# Editing a minibinder against an acyl carrier protein

The target is an acyl carrier protein from Actinomycetaceae.

Target sequence: MGTIGDLLGDALGQALASNSDAAPVEAIEGAREQRAEERAEHVRQVVQDALVSNASVVPENIDDACLLSALDLDTLSLYAAVSAIEHELAITIPDAVVTQWVAIGDIASSVGELVQ

Starting binder: PSPQERRDMKARVAELRPMAARLLAKIRRMEADGKADQRELRRDQKRYGRLQTIIAKRLLRLQ

Predicted starting complex, target first:
Amino acid sequence: MGTIGDLLGDALGQALASNSDAAPVEAIEGAREQRAEERAEHVRQVVQDALVSNASVVPENIDDACLLSALDLDTLSLYAAVSAIEHELAITIPDAVVTQWVAIGDIASSVGELVQ
Amino acid sequence: PSPQERRDMKARVAELRPMAARLLAKIRRMEADGKADQRELRRDQKRYGRLQTIIAKRLLRLQ
């Protein structure tokens, strides 16, 4: 029936308990898709915040097509942003990946793949 | 790490170490100056800490 956690009104405990039981396959797939979108949005926000915090120039429109050169990042600023991303998301970004980035979308894609 | 990953990490550390040293020297000059901009000082201190973290992570993996 209910669990003791339900009586305490703990939203986090209730969310964990209720997610495990009765979801139909389509609701399970929808919940997975929603969580994936939330992770992708979180990744984009962390990446954007790290770049903006370290950029000399902040363009009006910061989107996936925005070039890193438009942010006027030197190597020091780039690696400070990398450190912030690694810390916030608990990942390690290979240096070979960092050297391939041209636009913000490249960063978000690479980081999204590393976040599992 | 692979031989290529080791080369990449070594190259990155070699590039970042002198930058971190120059940033530390800048920080020390600002600390000695009684009129240094405190926002800039705090920003540079934070950036120095982030650079040291990146360098340390790579050196640890290179052991």
């Amino acid at each position: 029936m209910g669990t003791i956690g339900d009586l305490l009104g703990d939203a986090l405990g209730q969310a964990l308990a209720s997610n495990s039981d009765a979801a139909p396959v389509e609701a399970i797939e929808g919940a997975r898709e929603q969580r994936a979108e939330e992770r992708a949005e979180h990744v984009r926000q962390v990446v954007q915040d790290a770049l903006v915090s370290n950029a000399s120039v902040v363009p009006e429109n910061i989107d996936d097509a925005c070039l890193l050169s438009a942010l006027d990042l030197d190597t020091l600023s780039l690696y400070a942003a990398v450190s912030a991303i690694e810390h916030e998301l608990a990942i390690t970004i290979p240096d070979a990946v960092v050297t391939q980035w041209v636009a913000i979308g490249d960063i978000a894609s690479s980081v999204g793949e590393l976040v599992q | 790490p692979s031989p290529q990953e080791r080369r990449d990490m070594k190259a990155r550390v070699a590039e970042l170490r002198p930058m971190a040293a120059r940033l530390l020297a800048k920080i020390r000059r600002m600390e000695a100056d009684g009129k240094a901009d405190q926002r800039e000082l705090r920003r540079d201190q934070k950036r120095y800490g982030r650079l040291q973290t990146i360098i340390a992570k790579r050196l640890l993996r290179l052991q």

Every structure and binding outcome here is computed, not measured.

## R50Q

R50, on the binder's second helix, rests against target A80, S83 and A84, with a backbone hydrogen bond to S83. What is R50Q predicted to do to affinity?

Prediction: It raises it, and the edit is carried forward. Q50 keeps these contacts except the one with A84. A shorter, uncharged side chain may suit this patch of small, neutral residues.

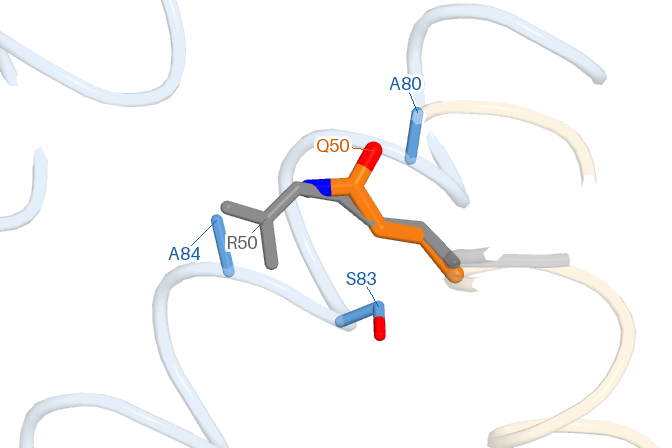
R50Q beside target A80, S83 and A84, with the old side chain gray, the new one orange and target residues blue. In every panel, a dashed line is a polar contact in that particular model; some don't hold up in repeat predictions, and the text doesn't count them.

## L23M

L23, on the binder's first helix, just grazes target L76. How should the L23M variant rank against the best design so far?

Prediction: Far below it. No reliable binding pose emerges. Methionine is also hydrophobic, so leucine's shape may matter, though such a faint contact hardly explains the loss.

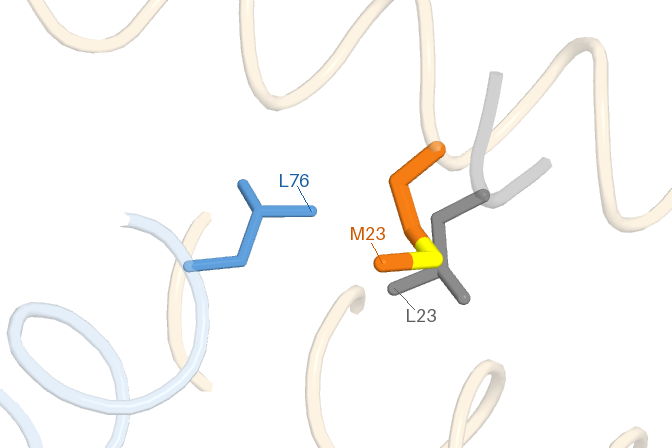
L23M beside target L76.

## R58N

The binder's R58, on the second helix, forms salt bridges with target E86 and D95 and hydrogen-bonds to the backbone of I93. Is the R58N variant expected to bind more tightly than the best design so far?

Prediction: No, much less tightly. The binder's placement becomes uncertain. Asparagine is neutral and probably too short to reach these acidic partners.

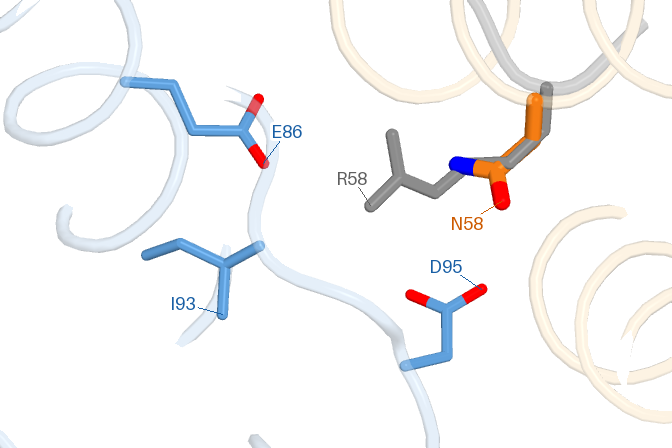
R58N overlaid on the earlier pose, with target E86, I93 and D95.

## E15S

On the binder's first helix, E15 lies against target T75 and hydrogen-bonds to it. Can the E15S variant out-bind the best design so far in the model?

Prediction: No, it falls far short. There is no convincing complex. Serine may lack the reach or charge that makes glutamate useful here.

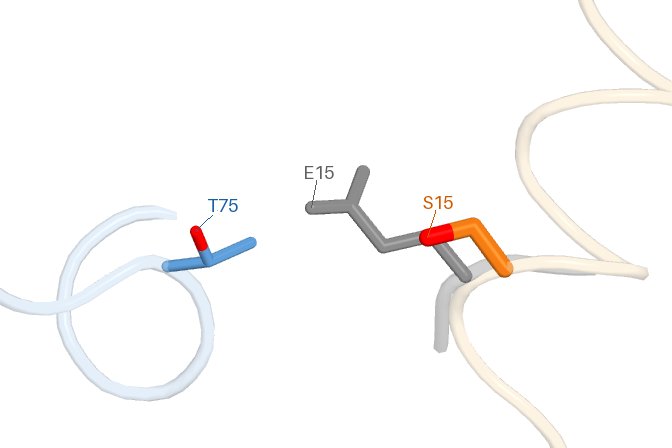
E15S beside target T75.

## R47K

R47, on the binder's second helix, touches target L76 and hydrogen-bonds to the side chain and backbone of target N54. What does R47K do to predicted affinity?

Prediction: It raises it, and R47K joins R50Q in the best design so far. K47 stays against L76 and trades the N54 bonds for one to target S77. The shorter lysine may fit this spot more comfortably.

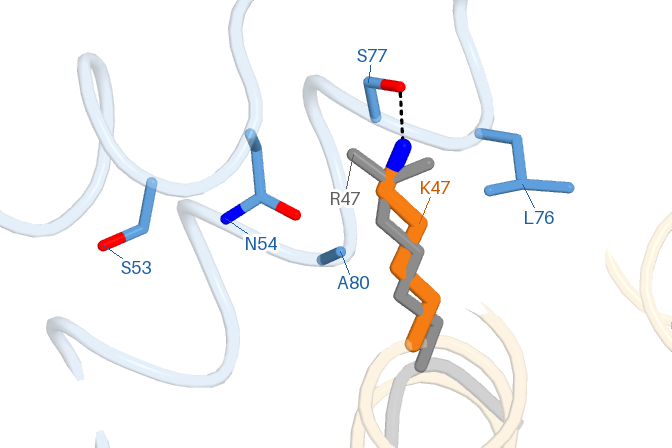
R47K among target N54, L76 and S77.

## K47Y

The binder's K47 now leans on target L76 and hydrogen-bonds to S77. Where should the K47Y variant rank against the best design so far?

Prediction: Far below it. No dependable pose is found. A rigid ring probably cannot follow lysine's path along L76 to S77.

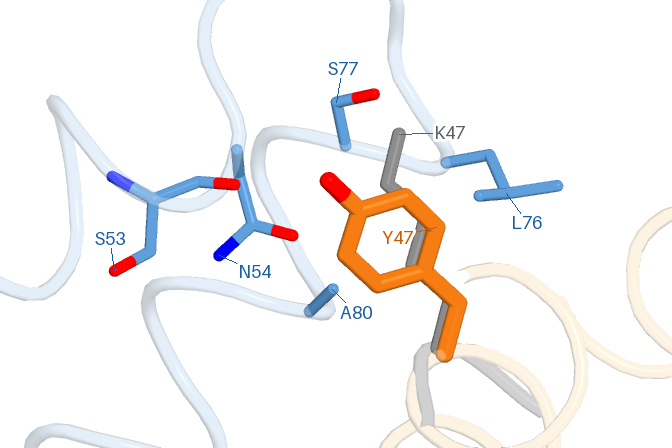
K47Y overlaid on the earlier pose, with target N54, L76 and S77.

## E15I

In the best design so far, binder E15 only brushes target T75. Is the E15I variant predicted to bind more tightly?

Prediction: No, far less tightly. Its docking is unresolved, which that light contact does not explain. Since serine also fares badly, glutamate's charge or its tendency to form helices may matter.

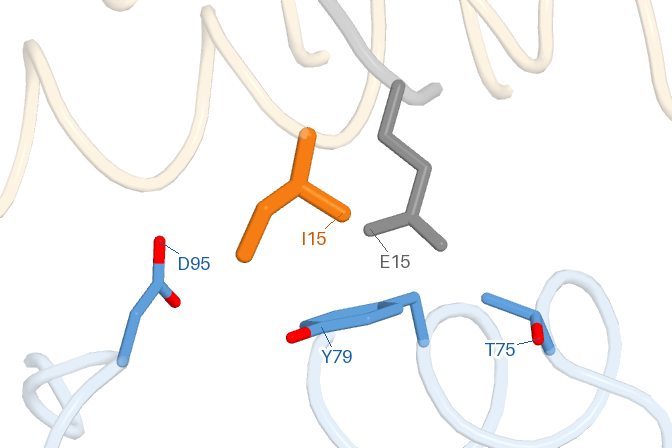
E15I near target T75, Y79 and D95.

## K47W

Binder K47 meets target L76 and donates a hydrogen bond to S77. Can the K47W variant be expected to out-bind the best design so far?

Prediction: No, it trails by a wide margin. As with tyrosine, the binder cannot be placed reliably. This position seems to prefer a flexible, positive side chain to an aromatic one.

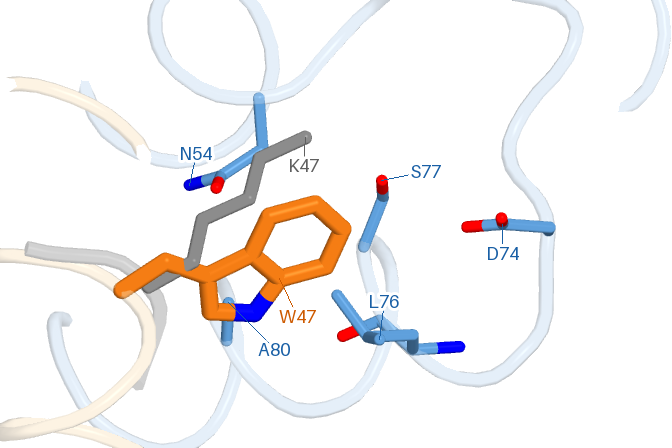
K47W overlaid on the earlier pose, with target D74, L76 and S77.

## L23I

Binder L23 now sits against target L76. What does L23I do to computed affinity?

Prediction: It lowers it sharply. The pose is left in doubt. Isoleucine matches leucine in size but branches nearer the backbone, which may disturb packing against the target or within the binder.

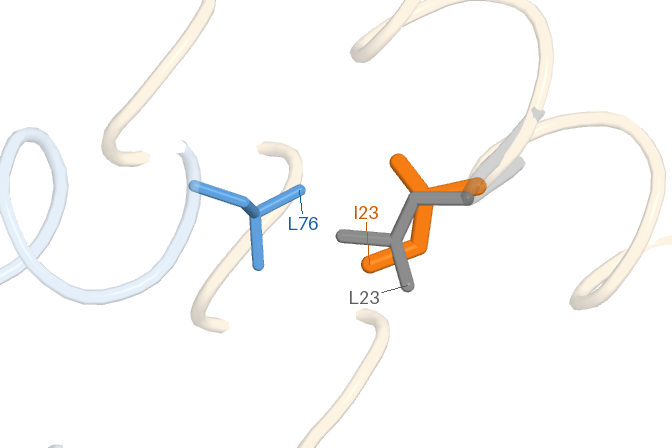
L23I beside target L76.

## L16R

L16, on the binder's first helix, lies against target Y79. How should the L16R variant rank against the best design so far?

Prediction: Far below it. No trustworthy arrangement of the two proteins appears. Arginine likely brings a charge into a hydrophobic contact where it is costly to bury.

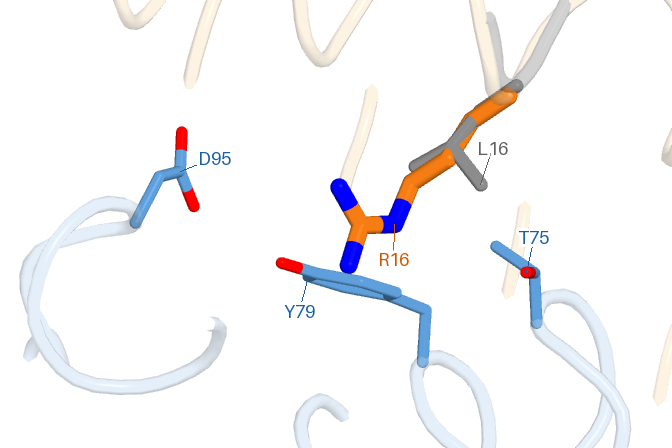
L16R overlaid on the earlier pose, with target T75, Y79 and D95.

## L51W

From the binder's second helix, L51 presses on target L76. Does the modelled L51W variant bind more tightly than the best design so far?

Prediction: No, much less tightly. The complex is poorly defined. Tryptophan is probably too bulky for the space leucine fills.

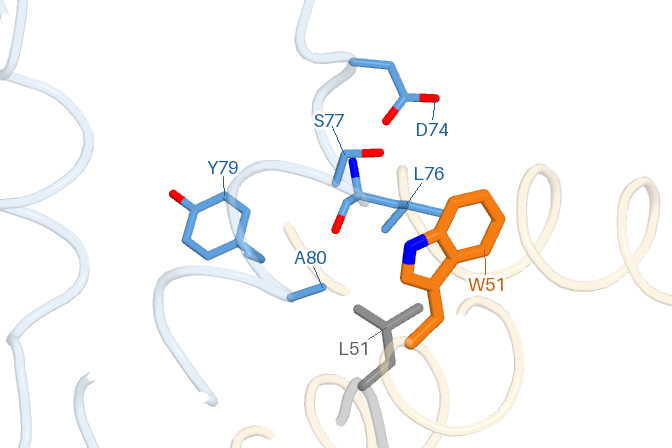
L51W among target L76, Y79 and A80.

## M9Y

M9, early in the binder's first helix, makes glancing contact with target D95. Can the M9Y variant out-bind the best design so far in the model?

Prediction: No, it falls far short. Y9 does settle against D95, so the contacts leave the drop unexplained.

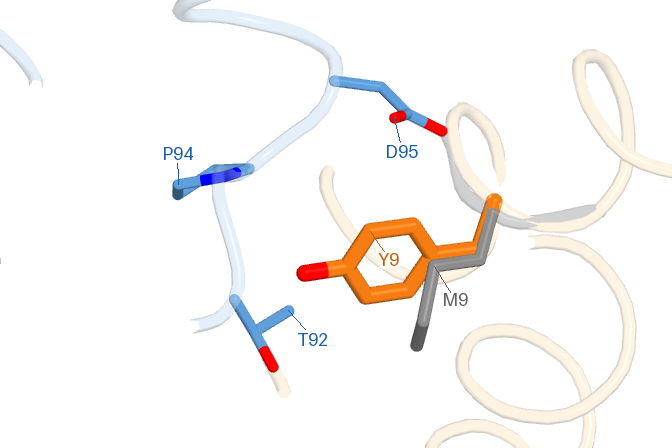
M9Y near target T92, P94 and D95.

## T53E

T53, on the binder's second helix, scarcely reaches target S83. What is T53E expected to do to affinity?

Prediction: It lowers it greatly. E53 gains a hydrogen bond to target H87, which does not account for the result. One possibility is that added negative charge is unwelcome near target E86.

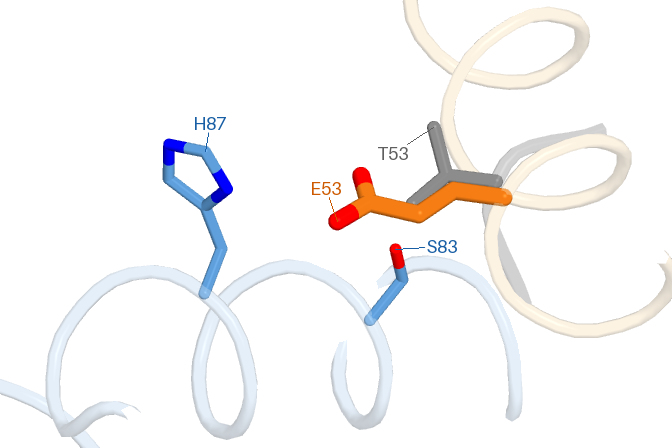
T53E beside target S83 and H87.

## I54K

I54, on the binder's second helix, nestles against target Y79, V82 and S83. Where should the I54K variant rank against the best design so far?

Prediction: Far below it. No clear binding mode remains. This largely nonpolar patch probably accommodates lysine's charge poorly.

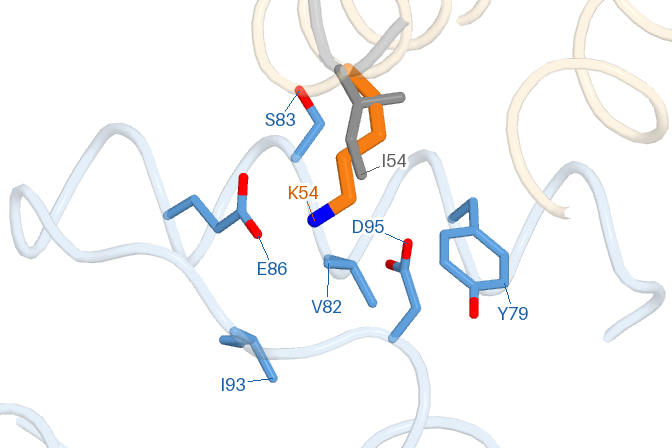
I54K overlaid on the earlier pose, with target Y79, V82 and S83.

## L23A

Binder L23 makes a hydrophobic contact with target L76. Is the L23A variant predicted to bind more tightly than the best design so far?

Prediction: No, far less tightly. The binder's position is uncertain, and alanine may leave a gap. With methionine and isoleucine also disfavored, both the size and shape of leucine appear to count.

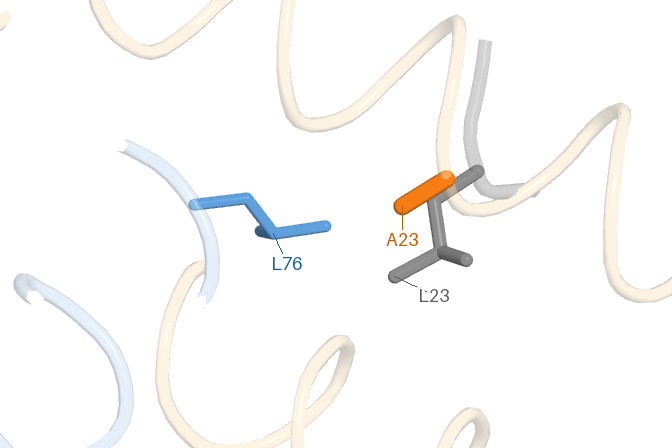
L23A beside target L76.

## I54Y

Binder I54 covers target Y79, V82 and S83. Can the I54Y variant be expected to out-bind the best design so far?

Prediction: Yes, by a wide margin, and I54Y is kept alongside R47K and R50Q. Y54 touches the same residues, and its uncharged ring may cover them more fully. Elsewhere, binder R12 gains a salt bridge to target D95 while binder R58 loses its own. Binder K47 and L51 add packing against target S77 and A80 respectively, so some of the benefit may come from the interface resettling.

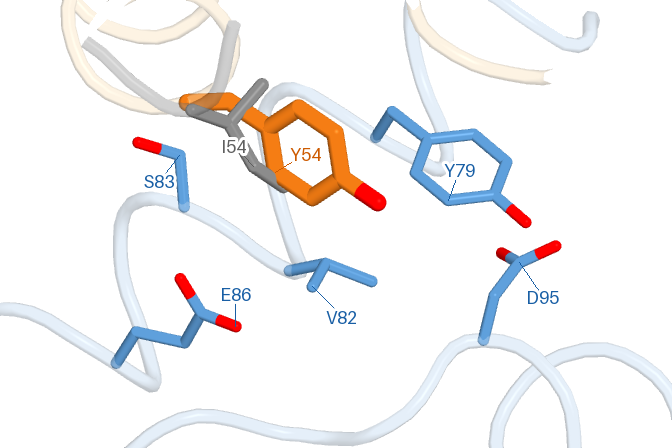
I54Y among target Y79, V82 and S83.

## Q50I

Binder Q50 touches target A80 and makes a backbone hydrogen bond to S83. What does Q50I do to predicted affinity?

Prediction: It leaves it about unchanged, so Q50 stays. I50 keeps those contacts and adds packing on target S83 and A84, while binder Y54 gains a backbone hydrogen bond to S83. However, binder K47 and L51 lose their packing on target L76 and A80 respectively, perhaps cancelling the gains.

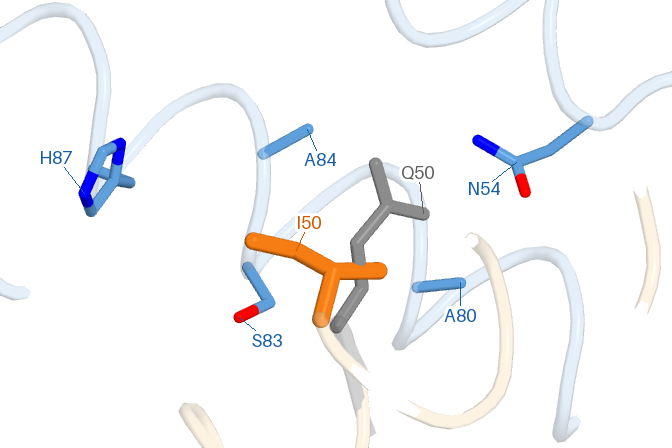
Q50I beside target A80, S83 and A84.

## What does this target want from a binder?

The best design overall carries R47K, R50Q and I54Y, and is predicted to bind far better than the starting binder.

Final sequence: PSPQERRDMKARVAELRPMAARLLAKIRRMEADGKADQRELRRDQKKYGQLQTYIAKRLLRLQ

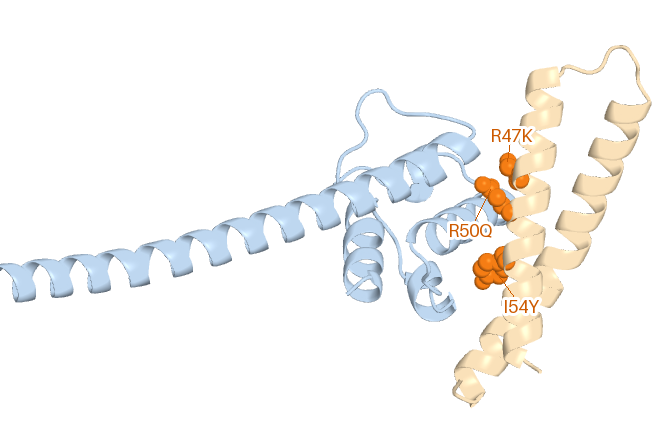
The final complex, with the target pale blue, the binder pale orange and the side chains from R47K, R50Q and I54Y as orange spheres.

The predictions favor a hydrophobic face over target L76, Y79 and V82: leucines at binder positions 16, 23 and 51, and tyrosine at 54. Binder M19 also contacts target T75 and L76, though no variant tests it.

Around that face, they favor lysine at binder position 47 near target S77, an uncharged glutamine or isoleucine at 50, and arginine at 58 facing target E86. Binder R12 and K57, also untested, form salt bridges with target D95 and E86 respectively.

They disfavor positive charge at binder positions 16 and 54, aromatic rings at 9, 47 and 51, a reshaped side chain at 23, a short neutral one at 58, and glutamate at 53. They also favor keeping binder E15, a reminder that a light contact does not make a position safe to change.